Target, the Activator of Hsp90 ATPase homologue 1/2-like C-terminal domain-containing protein: MDNIIERTVAASPSRVWELWTTPQGISAWWAPEGFRTDVTRLDLRPGGELVYTMTAVAPEQIAFMEQYGMPLATESRKFFVDVEEPSRLSYRSVIDFVPDHETYEHLTVVELSPEGEGTRIVMHIEPLHDEVWTERLTQGRTNELDNLAALVAAE

Starting design, a 63-residue minibinder: MTRVEYLRMFAEDINKIYGFDIDASKVKTVDDLERLVSEEMNHVPDRDFLMRILKELIEKLRQ

Computed backbone of the complex, before any changes:
């Protein structure tokens, strides 16, 4: 079952593209609360690699990670597939955190189109290995797009 | 502190920090903790680093 999320946001397609494809843009909304994103490599082309770190910055998050002996920064990678500025971006992520499940790759496809002075975002989410995890991912991506919408609305 | 008490403290801490609703009394082993954490994850791939962080820590707890 393909999951499709649609959201209209109050920013131009170029601005939304920038938020997905530049170090400053990605850093503005990809990190969960309490963390900061730092992009260390961004090769924006088919087959290119996005490398970034998430670093704990909120005092409570730092205290938790230090209490349990965790490094404050963790590196992540994604691989671009389609890069058609400003209308289409897709990338693969590695899903390696599900208990008792083999590692697999997951494709995200983002399509942007003008809608009035804003942008219609259509996100295609490849199903995960079962319906429960697919629904969790879909809700999480919906929450992310709500955060993006709030970010651009406050600009 | 016993190992079980430590694992339950971890579960209560992540409930507090990440808004999870793990029943810490169900945590007896690292495998229990790992399963309950992944049941609570409501995330997108772009935020999957939180799960990687928790997985890394859980693996350290296995020692």
């Amino acid at each position: 079952m393909d999951n499709i999320i649609e959201r209209t946001v109050a920013a131009s397609p170029s601005r939304v593209w920038e938020l997905w494809t530049t170090p400053q843009g990605i850093s503005a909304w990809w990190a969960p609360e309490g963390f900061r994103t730092d992009v260390t490599r961004l090769d924006l082309r088919p087959g290119g690699e996005l490398v970034y770190t998430m670093t704990a910055v909120a005092p409570e998050q730092i205290a938790f990670m230090e209490q349990y002996g965790m490094p404050l920064a963790t590196e992540s990678r994604k691989f671009f597939v389609d890069v058609e500025e400003p209308s289409r971006l897709s990338y693969r992520s590695v899903i390696d955190f599900v208990p008792d499940h083999e590692t697999y790759e997951h494709l995200t496809v983002v399509e942007l189109s003008p809608e009035g002075e804003g942008t219609r975002i259509v996100m295609h989410i490849e199903p995960l290995h079962d319906e429960v995890w697919t629904e969790r991912l879909t809700q999480g991506r919906t929450n992310e797009l709500d955060n993006l919408a709030a970010l651009v609305a406050a600009e | 502190m016993t190992r079980v008490e430590y694992l339950r403290m971890f579960a209560e801490d992540i409930n507090k920090i990440y808004g999870f609703d793990i029943d810490a009394s169900k945590v007896k082993t690292v495998d229990d903790l790992e399963r309950l954490v992944s049941e609570e994850m409501n995330h997108v791939p772009d935020r999957d680093f939180l799960m990687r962080i928790l997985k890394e820590l859980i693996e350290k707890l296995r020692q």

The site spans a target helix carrying Gln61, Phe64, Met65 and Tyr68, a nonpolar patch formed by Pro32, Phe35 and Met54, and a loop carrying Asp96 and Phe97. Binder helix 1 lies against the target helix, while binder helix 3 covers the patch and the loop. Binder helix 2 and the loop after it approach target Arg136 and Glu144.

All structures and binding outcomes described here are computed, and none is measured. Each round edits the best binder so far, called the reference, and is judged against it.

## Round 1: positions 18 and 49

The variant combining tyrosine 18 to phenylalanine with phenylalanine 49 to histidine shows essentially unchanged predicted binding. In the reference, binder Tyr18 hydrogen-bonds to target Gln61, and binder Phe49 rests on the nonpolar patch. The variant cannot be placed reliably on the target, so its contacts offer no explanation. The starting design remains the reference.

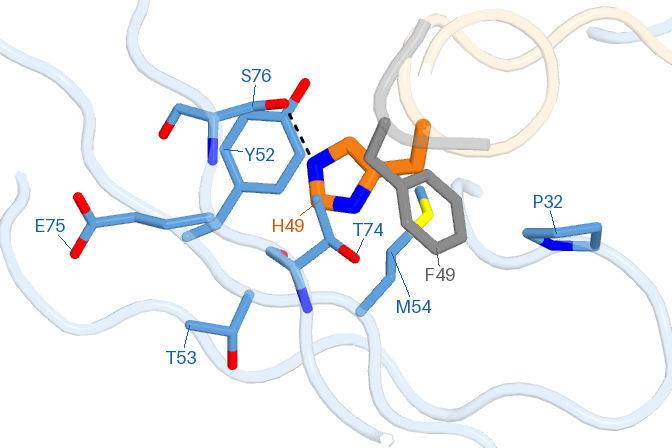
Phenylalanine 49 to histidine, with the old side chain in gray, the new one in orange, and target residues including Pro32, Met54 and Thr74 in blue. Throughout, dashed lines are the polar contacts of just the one model drawn; the discussion ignores those that don't recur across predictions.

## Round 2: position 18

With tyrosine 18 to glutamine, the modelled interaction is greatly reinforced. This helix 1 residue keeps its hydrogen bond to target Gln61 but no longer packs against it. Binder Ile17 now touches that glutamine, and binder Phe10 reaches target Met70. A slimmer polar side chain may let the helix settle more comfortably. The Gln18 variant becomes the reference.

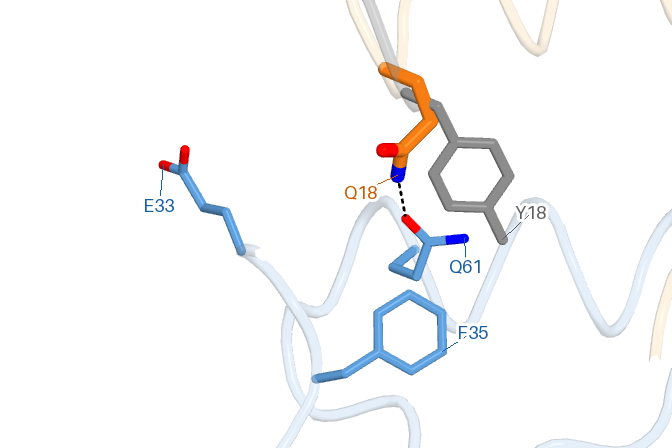
Tyrosine 18 to glutamine near target Glu33, Phe35 and Gln61, with the old binder overlaid on the new pose.

## Round 3: position 10

Should the edit phenylalanine 10 to alanine be made, recognition of the target is expected to deteriorate. From helix 1, binder Phe10 spans target Phe64, Tyr68 and Met70, and its backbone hydrogen-bonds to the tyrosine. Alanine retains only the packing against that tyrosine, and the binder shifts. A methyl group is probably too small to cover this hydrophobic surface, and the edit is dropped.

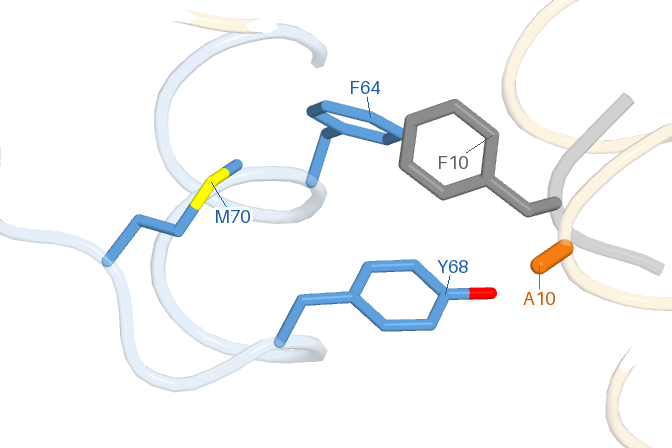
Phenylalanine 10 to alanine beside target Phe64, Tyr68 and Met70.

## Round 4: positions 10 and 46

Phenylalanine 10 to isoleucine together with aspartate 46 to arginine is predicted to be a large setback. Binder Ile10 touches only target Tyr68. In the binder loop, Asp46 lies near the like-charged target Glu144, yet its arginine replacement finds no stable partner, and the pose moves. This round alone cannot divide the loss between the edits, and neither is kept.

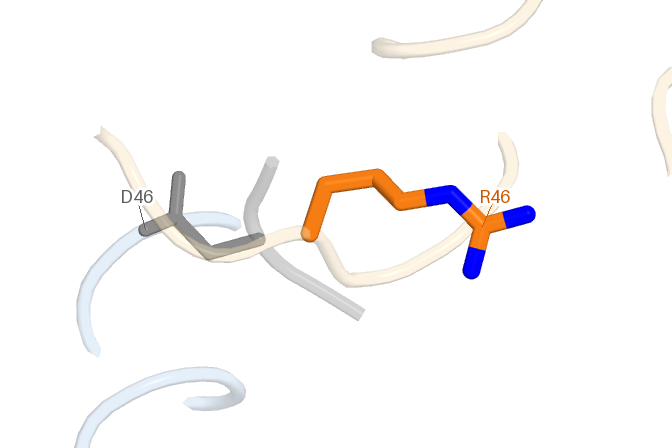
Aspartate 46 to arginine, with the old binder overlaid on the new pose and no target residue near enough to draw.

## Round 5: position 10

Our calculations indicate that phenylalanine 10 to valine disfavors complex formation. Valine stays on target Tyr68 but loses target Phe64 and Met70, while binder Tyr6 and Met9 also leave that tyrosine. Valine is hydrophobic but apparently lacks the necessary reach. The reference keeps Phe10.

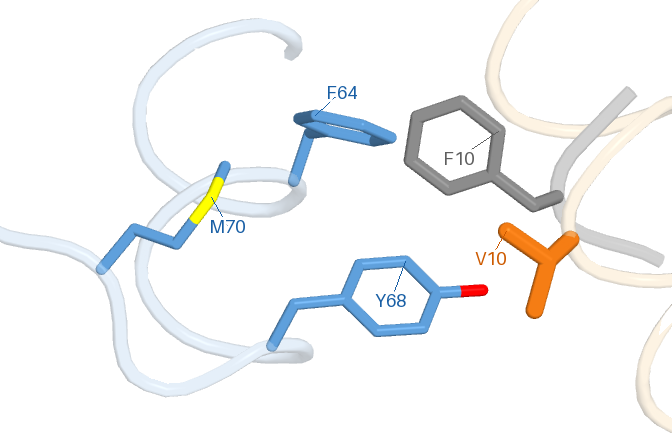
Phenylalanine 10 to valine beside target Phe64, Tyr68 and Met70.

## Round 6: positions 42 and 49

The variant with asparagine 42 to serine and phenylalanine 49 to leucine shows much poorer predicted binding. In helix 2, binder residue 42 trades target Gln139 for Arg136. In helix 3, binder Leu49 keeps target Met54 but leaves Pro32 and Phe35 for target Tyr52, Thr74 and Ser76. Uncovering part of the nonpolar patch may contribute, but the edits are not separated. Both are discarded.

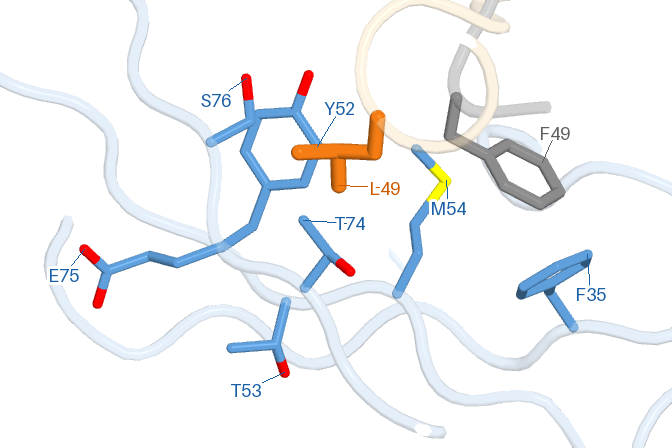
Phenylalanine 49 to leucine among target Phe35, Tyr52, Met54, Thr74 and Ser76.

## Round 7: position 10

Due to phenylalanine 10 to isoleucine, the computed interaction is undermined. Like valine, isoleucine touches target Tyr68 without reaching Phe64 or Met70, suggesting that branching close to the backbone fits poorly here. The loss is smaller than in round 4, which implies that binder Arg46 adds a penalty in that pair. The reference stands.

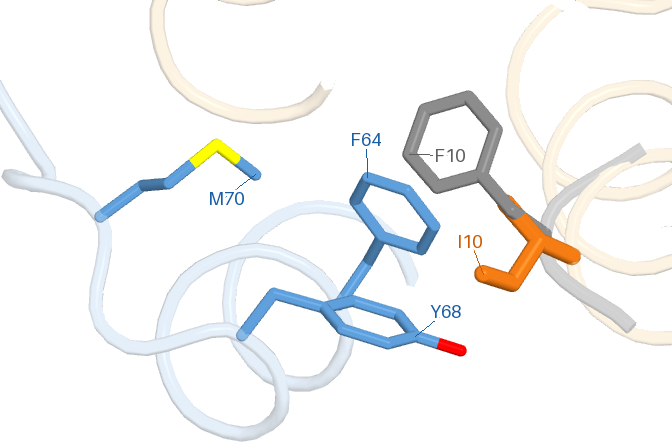
Phenylalanine 10 to isoleucine beside target Phe64, Tyr68 and Met70.

## Round 8: positions 9 and 42

Should methionine 9 to lysine and asparagine 42 to proline be combined, predicted recognition continues essentially unaltered. Binder Met9 packs against target Tyr68, whereas lysine only grazes it and target Gln67. Binder Pro42 keeps target Gln139 and adds packing against Arg136 and a backbone hydrogen bond to Asn143. The edits may offset each other or each matter little, and neither is carried forward.

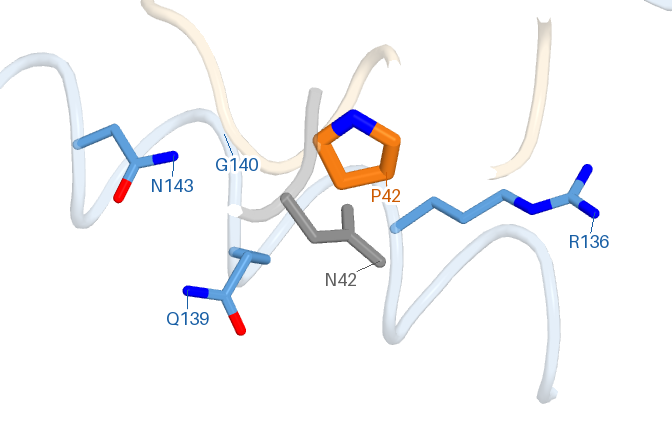
Asparagine 42 to proline near target Arg136, Gln139, Gly140 and Asn143.

## Round 9: positions 46 and 49

Aspartate 46 to leucine with phenylalanine 49 to histidine is predicted to be a large improvement. The binder loop loses a negative charge near target Glu144, and its new leucine lies against target Trp133, Arg136 and Leu137. The pose shifts, and the backbones of binder Met41, Val44 and Leu46 hydrogen-bond to target Arg136. Binder His49 still covers the nonpolar patch and adds target Thr74.

Exchanging charge repulsion for hydrophobic packing is a plausible cause, although the gain can be assigned only to the pair. Both edits enter the reference.

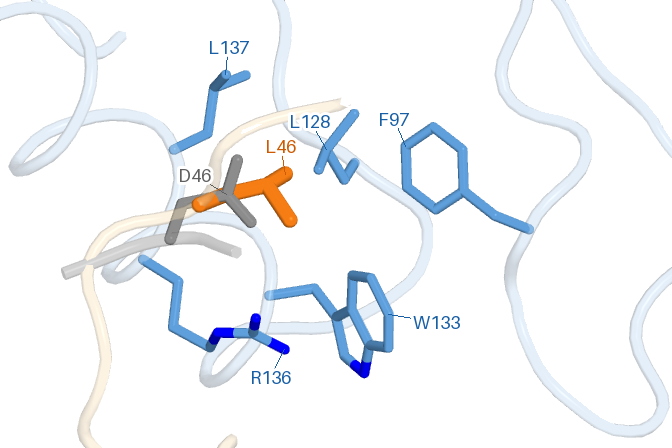
Aspartate 46 to leucine near target Phe97, Trp133, Arg136 and Leu137, with the old binder overlaid on the new pose.

## Round 10: position 56

Our calculations indicate that glutamate 56 to methionine is roughly neutral toward complex formation. Either side chain extends from binder helix 3 to target Met70. The aliphatic part of glutamate may already supply what this contact needs, and the reference retains Glu56.

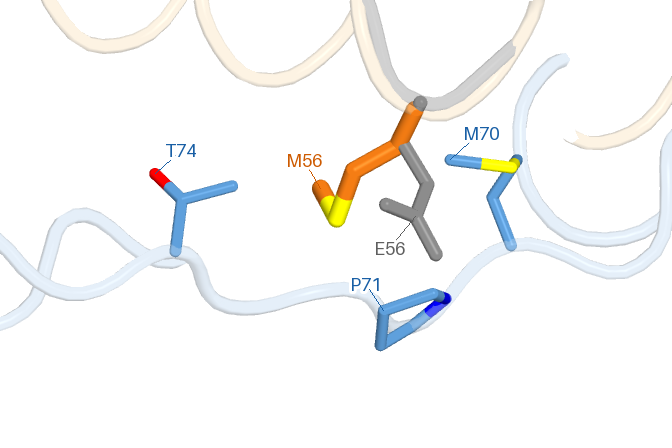
Glutamate 56 to methionine beside target Met70, Pro71 and Thr74.

## Round 11: positions 48 and 49

The variant with aspartate 48 to glutamate and histidine 49 to leucine shows far poorer predicted binding. Local contacts do not explain this: binder Glu48 keeps target Phe97 and gains a salt bridge to target Lys78, while binder Leu49 touches the same residues as histidine. However, the binder moves, and its Met41 and Val44 lose their backbone hydrogen bonds to target Arg136, which may account for the cost. The pair is dropped.

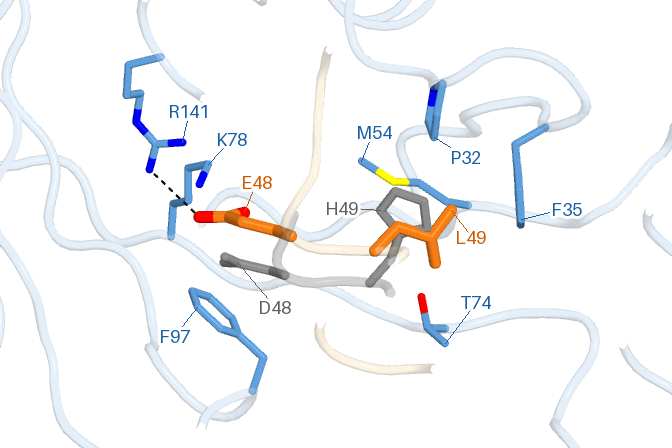
Aspartate 48 to glutamate and histidine 49 to leucine among target Pro32, Phe35, Met54, Lys78 and Phe97.

## Round 12: position 48

With aspartate 48 to glutamate alone, the modelled interaction is largely undisturbed. The longer acid again rests on target Phe97 and reaches target Lys78, but the salt bridge brings no evident benefit, perhaps because pairing the charges costs them hydration. This edit by itself therefore does not explain round 11. The reference keeps Asp48.

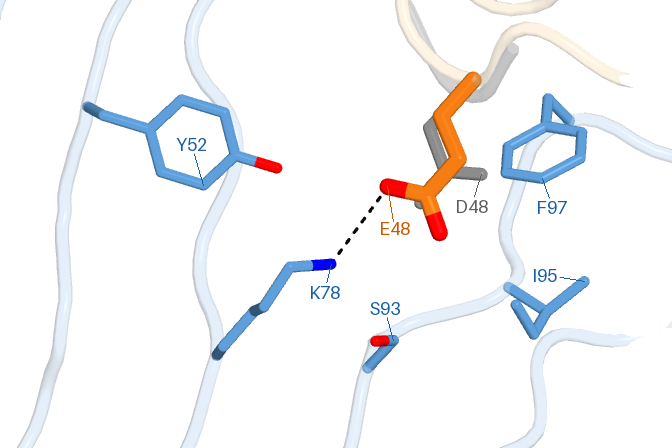
Aspartate 48 to glutamate near target Tyr52, Lys78 and Phe97.

## Round 13: position 51

Should methionine 51 to tyrosine be introduced, recognition is predicted to deteriorate. In helix 3, binder Met51 contacts target Phe97 and Trp133, and tyrosine adds target Arg136. The pose shifts, however, and the backbones of binder Met41 and Val44 release that arginine. The rigid ring may displace neighbors that a flexible methionine accommodates. The edit is not kept.

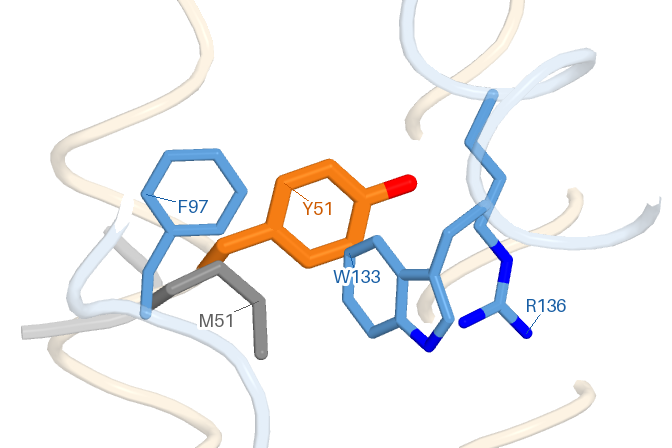
Methionine 51 to tyrosine beside target Phe97, Trp133 and Arg136.

## Round 14: position 13

Aspartate 13 to glutamate is likely a large setback for computed binding. Both helix 1 side chains lie against target Phe64 and Tyr68, but only aspartate hydrogen-bonds to the tyrosine. That target residue also loses its packing with binder Met9 and its hydrogen bond to the backbone of binder Phe10. Since the charge is conserved, the extra methylene probably spoils the geometry. Binder Asp13 stays.

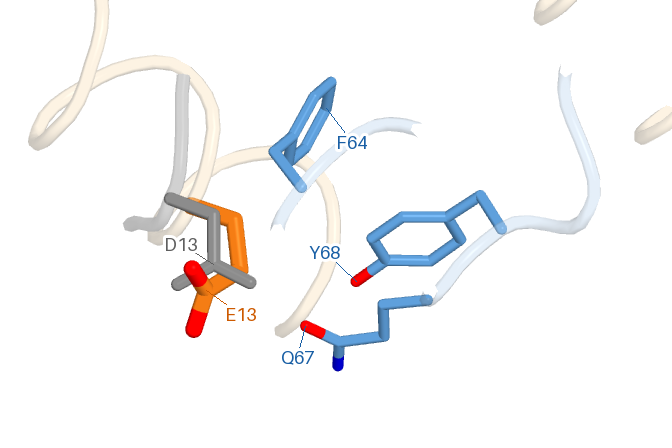
Aspartate 13 to glutamate beside target Phe64, Gln67 and Tyr68.

## Round 15: position 50

Our calculations indicate that leucine 50 to glutamine favors complex formation. This helix 3 residue moves from target Phe35 to Pro32. Binder Ser38 gains hydrogen bonds to target Arg136, and binder Met41 loses its backbone bond to that arginine but meets target Trp133. Binder Phe10 gives up target Phe64 and its hydrogen bond to target Tyr68. The benefit may thus be indirect, arising from how helix 2 is seated. Gln50 joins the reference.

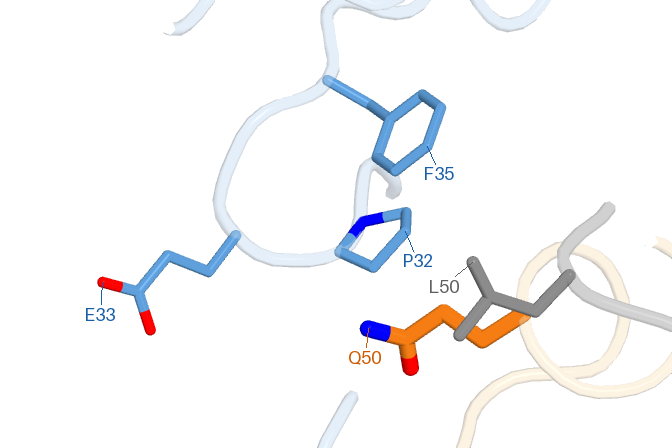
Leucine 50 to glutamine near target Pro32, Glu33 and Phe35.

## Round 16: position 49

The histidine 49 to leucine variant shows about the same predicted binding. Either residue covers target Phe35, Met54 and Thr74, so a ring seems unnecessary in this reference. The losses in rounds 6 and 11 therefore probably depend on the accompanying edits or the earlier backgrounds. Binder His49 is retained.

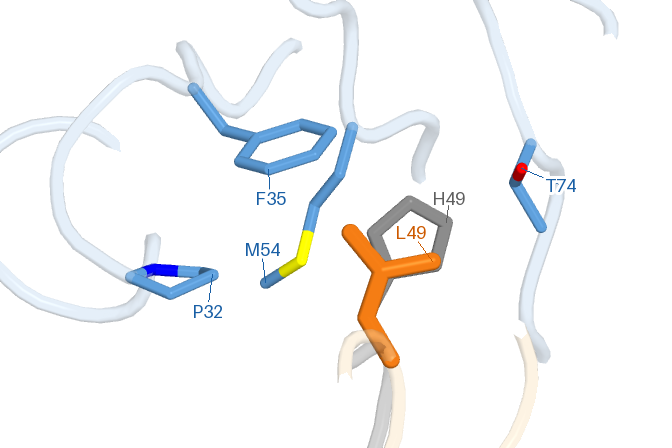
Histidine 49 to leucine among target Pro32, Phe35, Met54 and Thr74.

## Round 17: position 47

After arginine 47 to aspartate, the computed interaction is essentially undisturbed. In the binder loop, Arg47 hydrogen-bonds to target Asn143 and the backbone of Trp30, and lies against target Pro32, Gly140 and Glu144. Aspartate keeps only the proline contact and brings a like charge near that glutamate. New contacts elsewhere, including binder Pro45 with target Asn143, may compensate. The reference is unchanged.

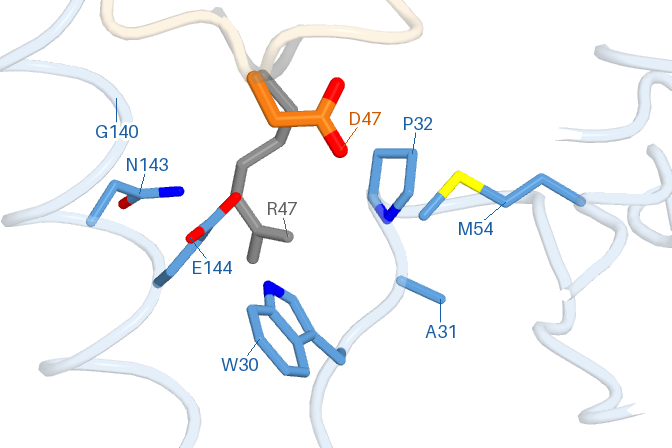
Arginine 47 to aspartate near target Trp30, Pro32, Asn143 and Glu144.

## Round 18: position 9

Should methionine 9 to asparagine be introduced, recognition is expected to continue much as before. Asparagine only brushes target Tyr68, against which methionine packs. Together with round 8, this suggests that the side chain contributes little. The reference keeps Met9.

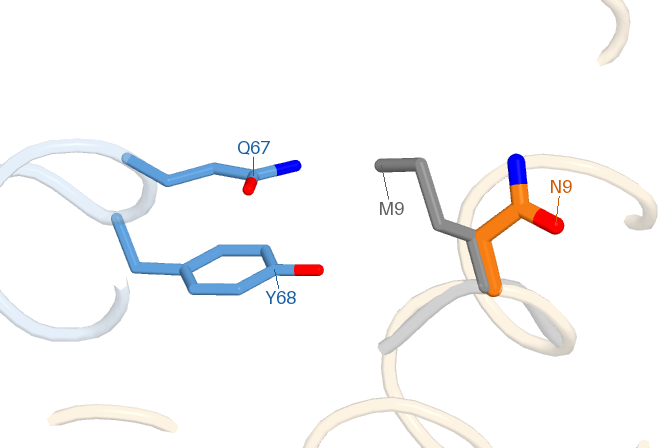
Methionine 9 to asparagine beside target Gln67 and Tyr68.

## Round 19: position 10

Phenylalanine 10 to leucine is likely a wash for predicted binding. In this reference, binder Phe10 contacts only target Tyr68, while leucine also reaches target Phe64. Leucine branches farther from the backbone than valine or isoleucine, which may explain its tolerance, although those residues are compared with an earlier reference. The edit is not adopted.

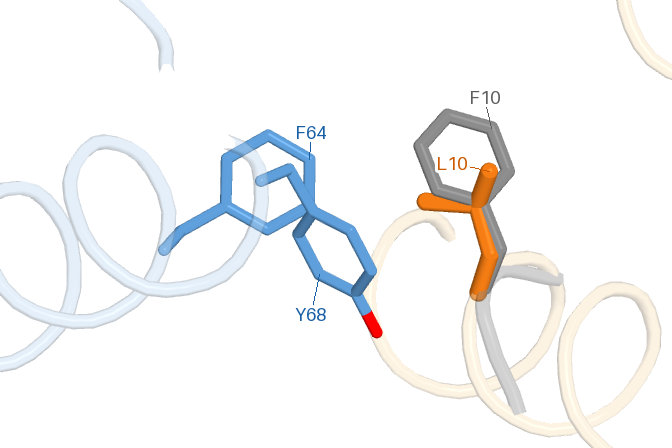
Phenylalanine 10 to leucine beside target Phe64 and Tyr68.

## The best design

The highest-ranked design is the reference from round 15: MTRVEYLRMFAEDINKIQGFDIDASKVKTVDDLERLVSEEMNHVPLRDHQMRILKELIEKLRQ

It carries tyrosine 18 to glutamine, aspartate 46 to leucine, phenylalanine 49 to histidine and leucine 50 to glutamine. Its predicted binding is far better than that of the starting design, and its interface is modelled with confidence. Binder Gln18 and Leu46 are not among its steady contacts, so their earlier interactions may not fully explain the gains.

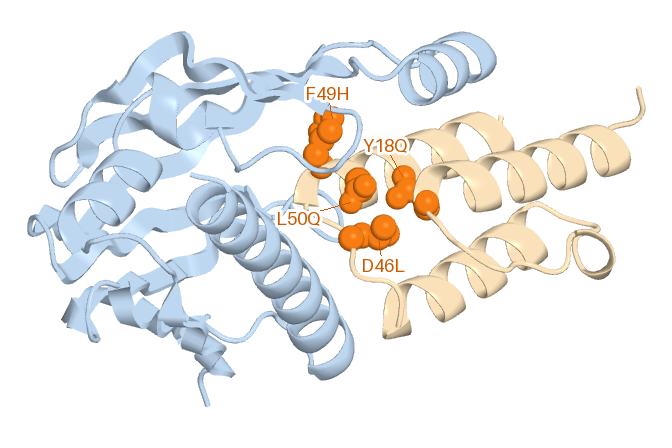
The final complex, with the target in pale blue, the binder in pale orange, and side chains that differ from the start as orange spheres.

## What the target wants from a binder

Against target Phe64 and Tyr68, the predictions favor a short hydrogen-bonding aspartate at binder position 13 and a hydrophobic side chain with reach at position 10, either phenylalanine or, in the final background, leucine. They prefer glutamine to tyrosine at binder position 18.

In the binder loop and helix 3, they favor Leu46 paired with His49, which covers target Phe35 and Met54, along with glutamine at position 50 and a flexible methionine at position 51 against target Phe97. The best-ranked poses also offer hydrogen bonds from binder helix 2 to target Arg136. Binder positions 9, 47 and 56 tolerate the replacements tried.

The predictions disfavor small or beta-branched residues at binder position 10, glutamate at 13, arginine at 46 and tyrosine at 51, as well as Leu49 combined with Ser42 or Glu48. An added local contact appears to be worth little unless the rest of the binder stays well seated.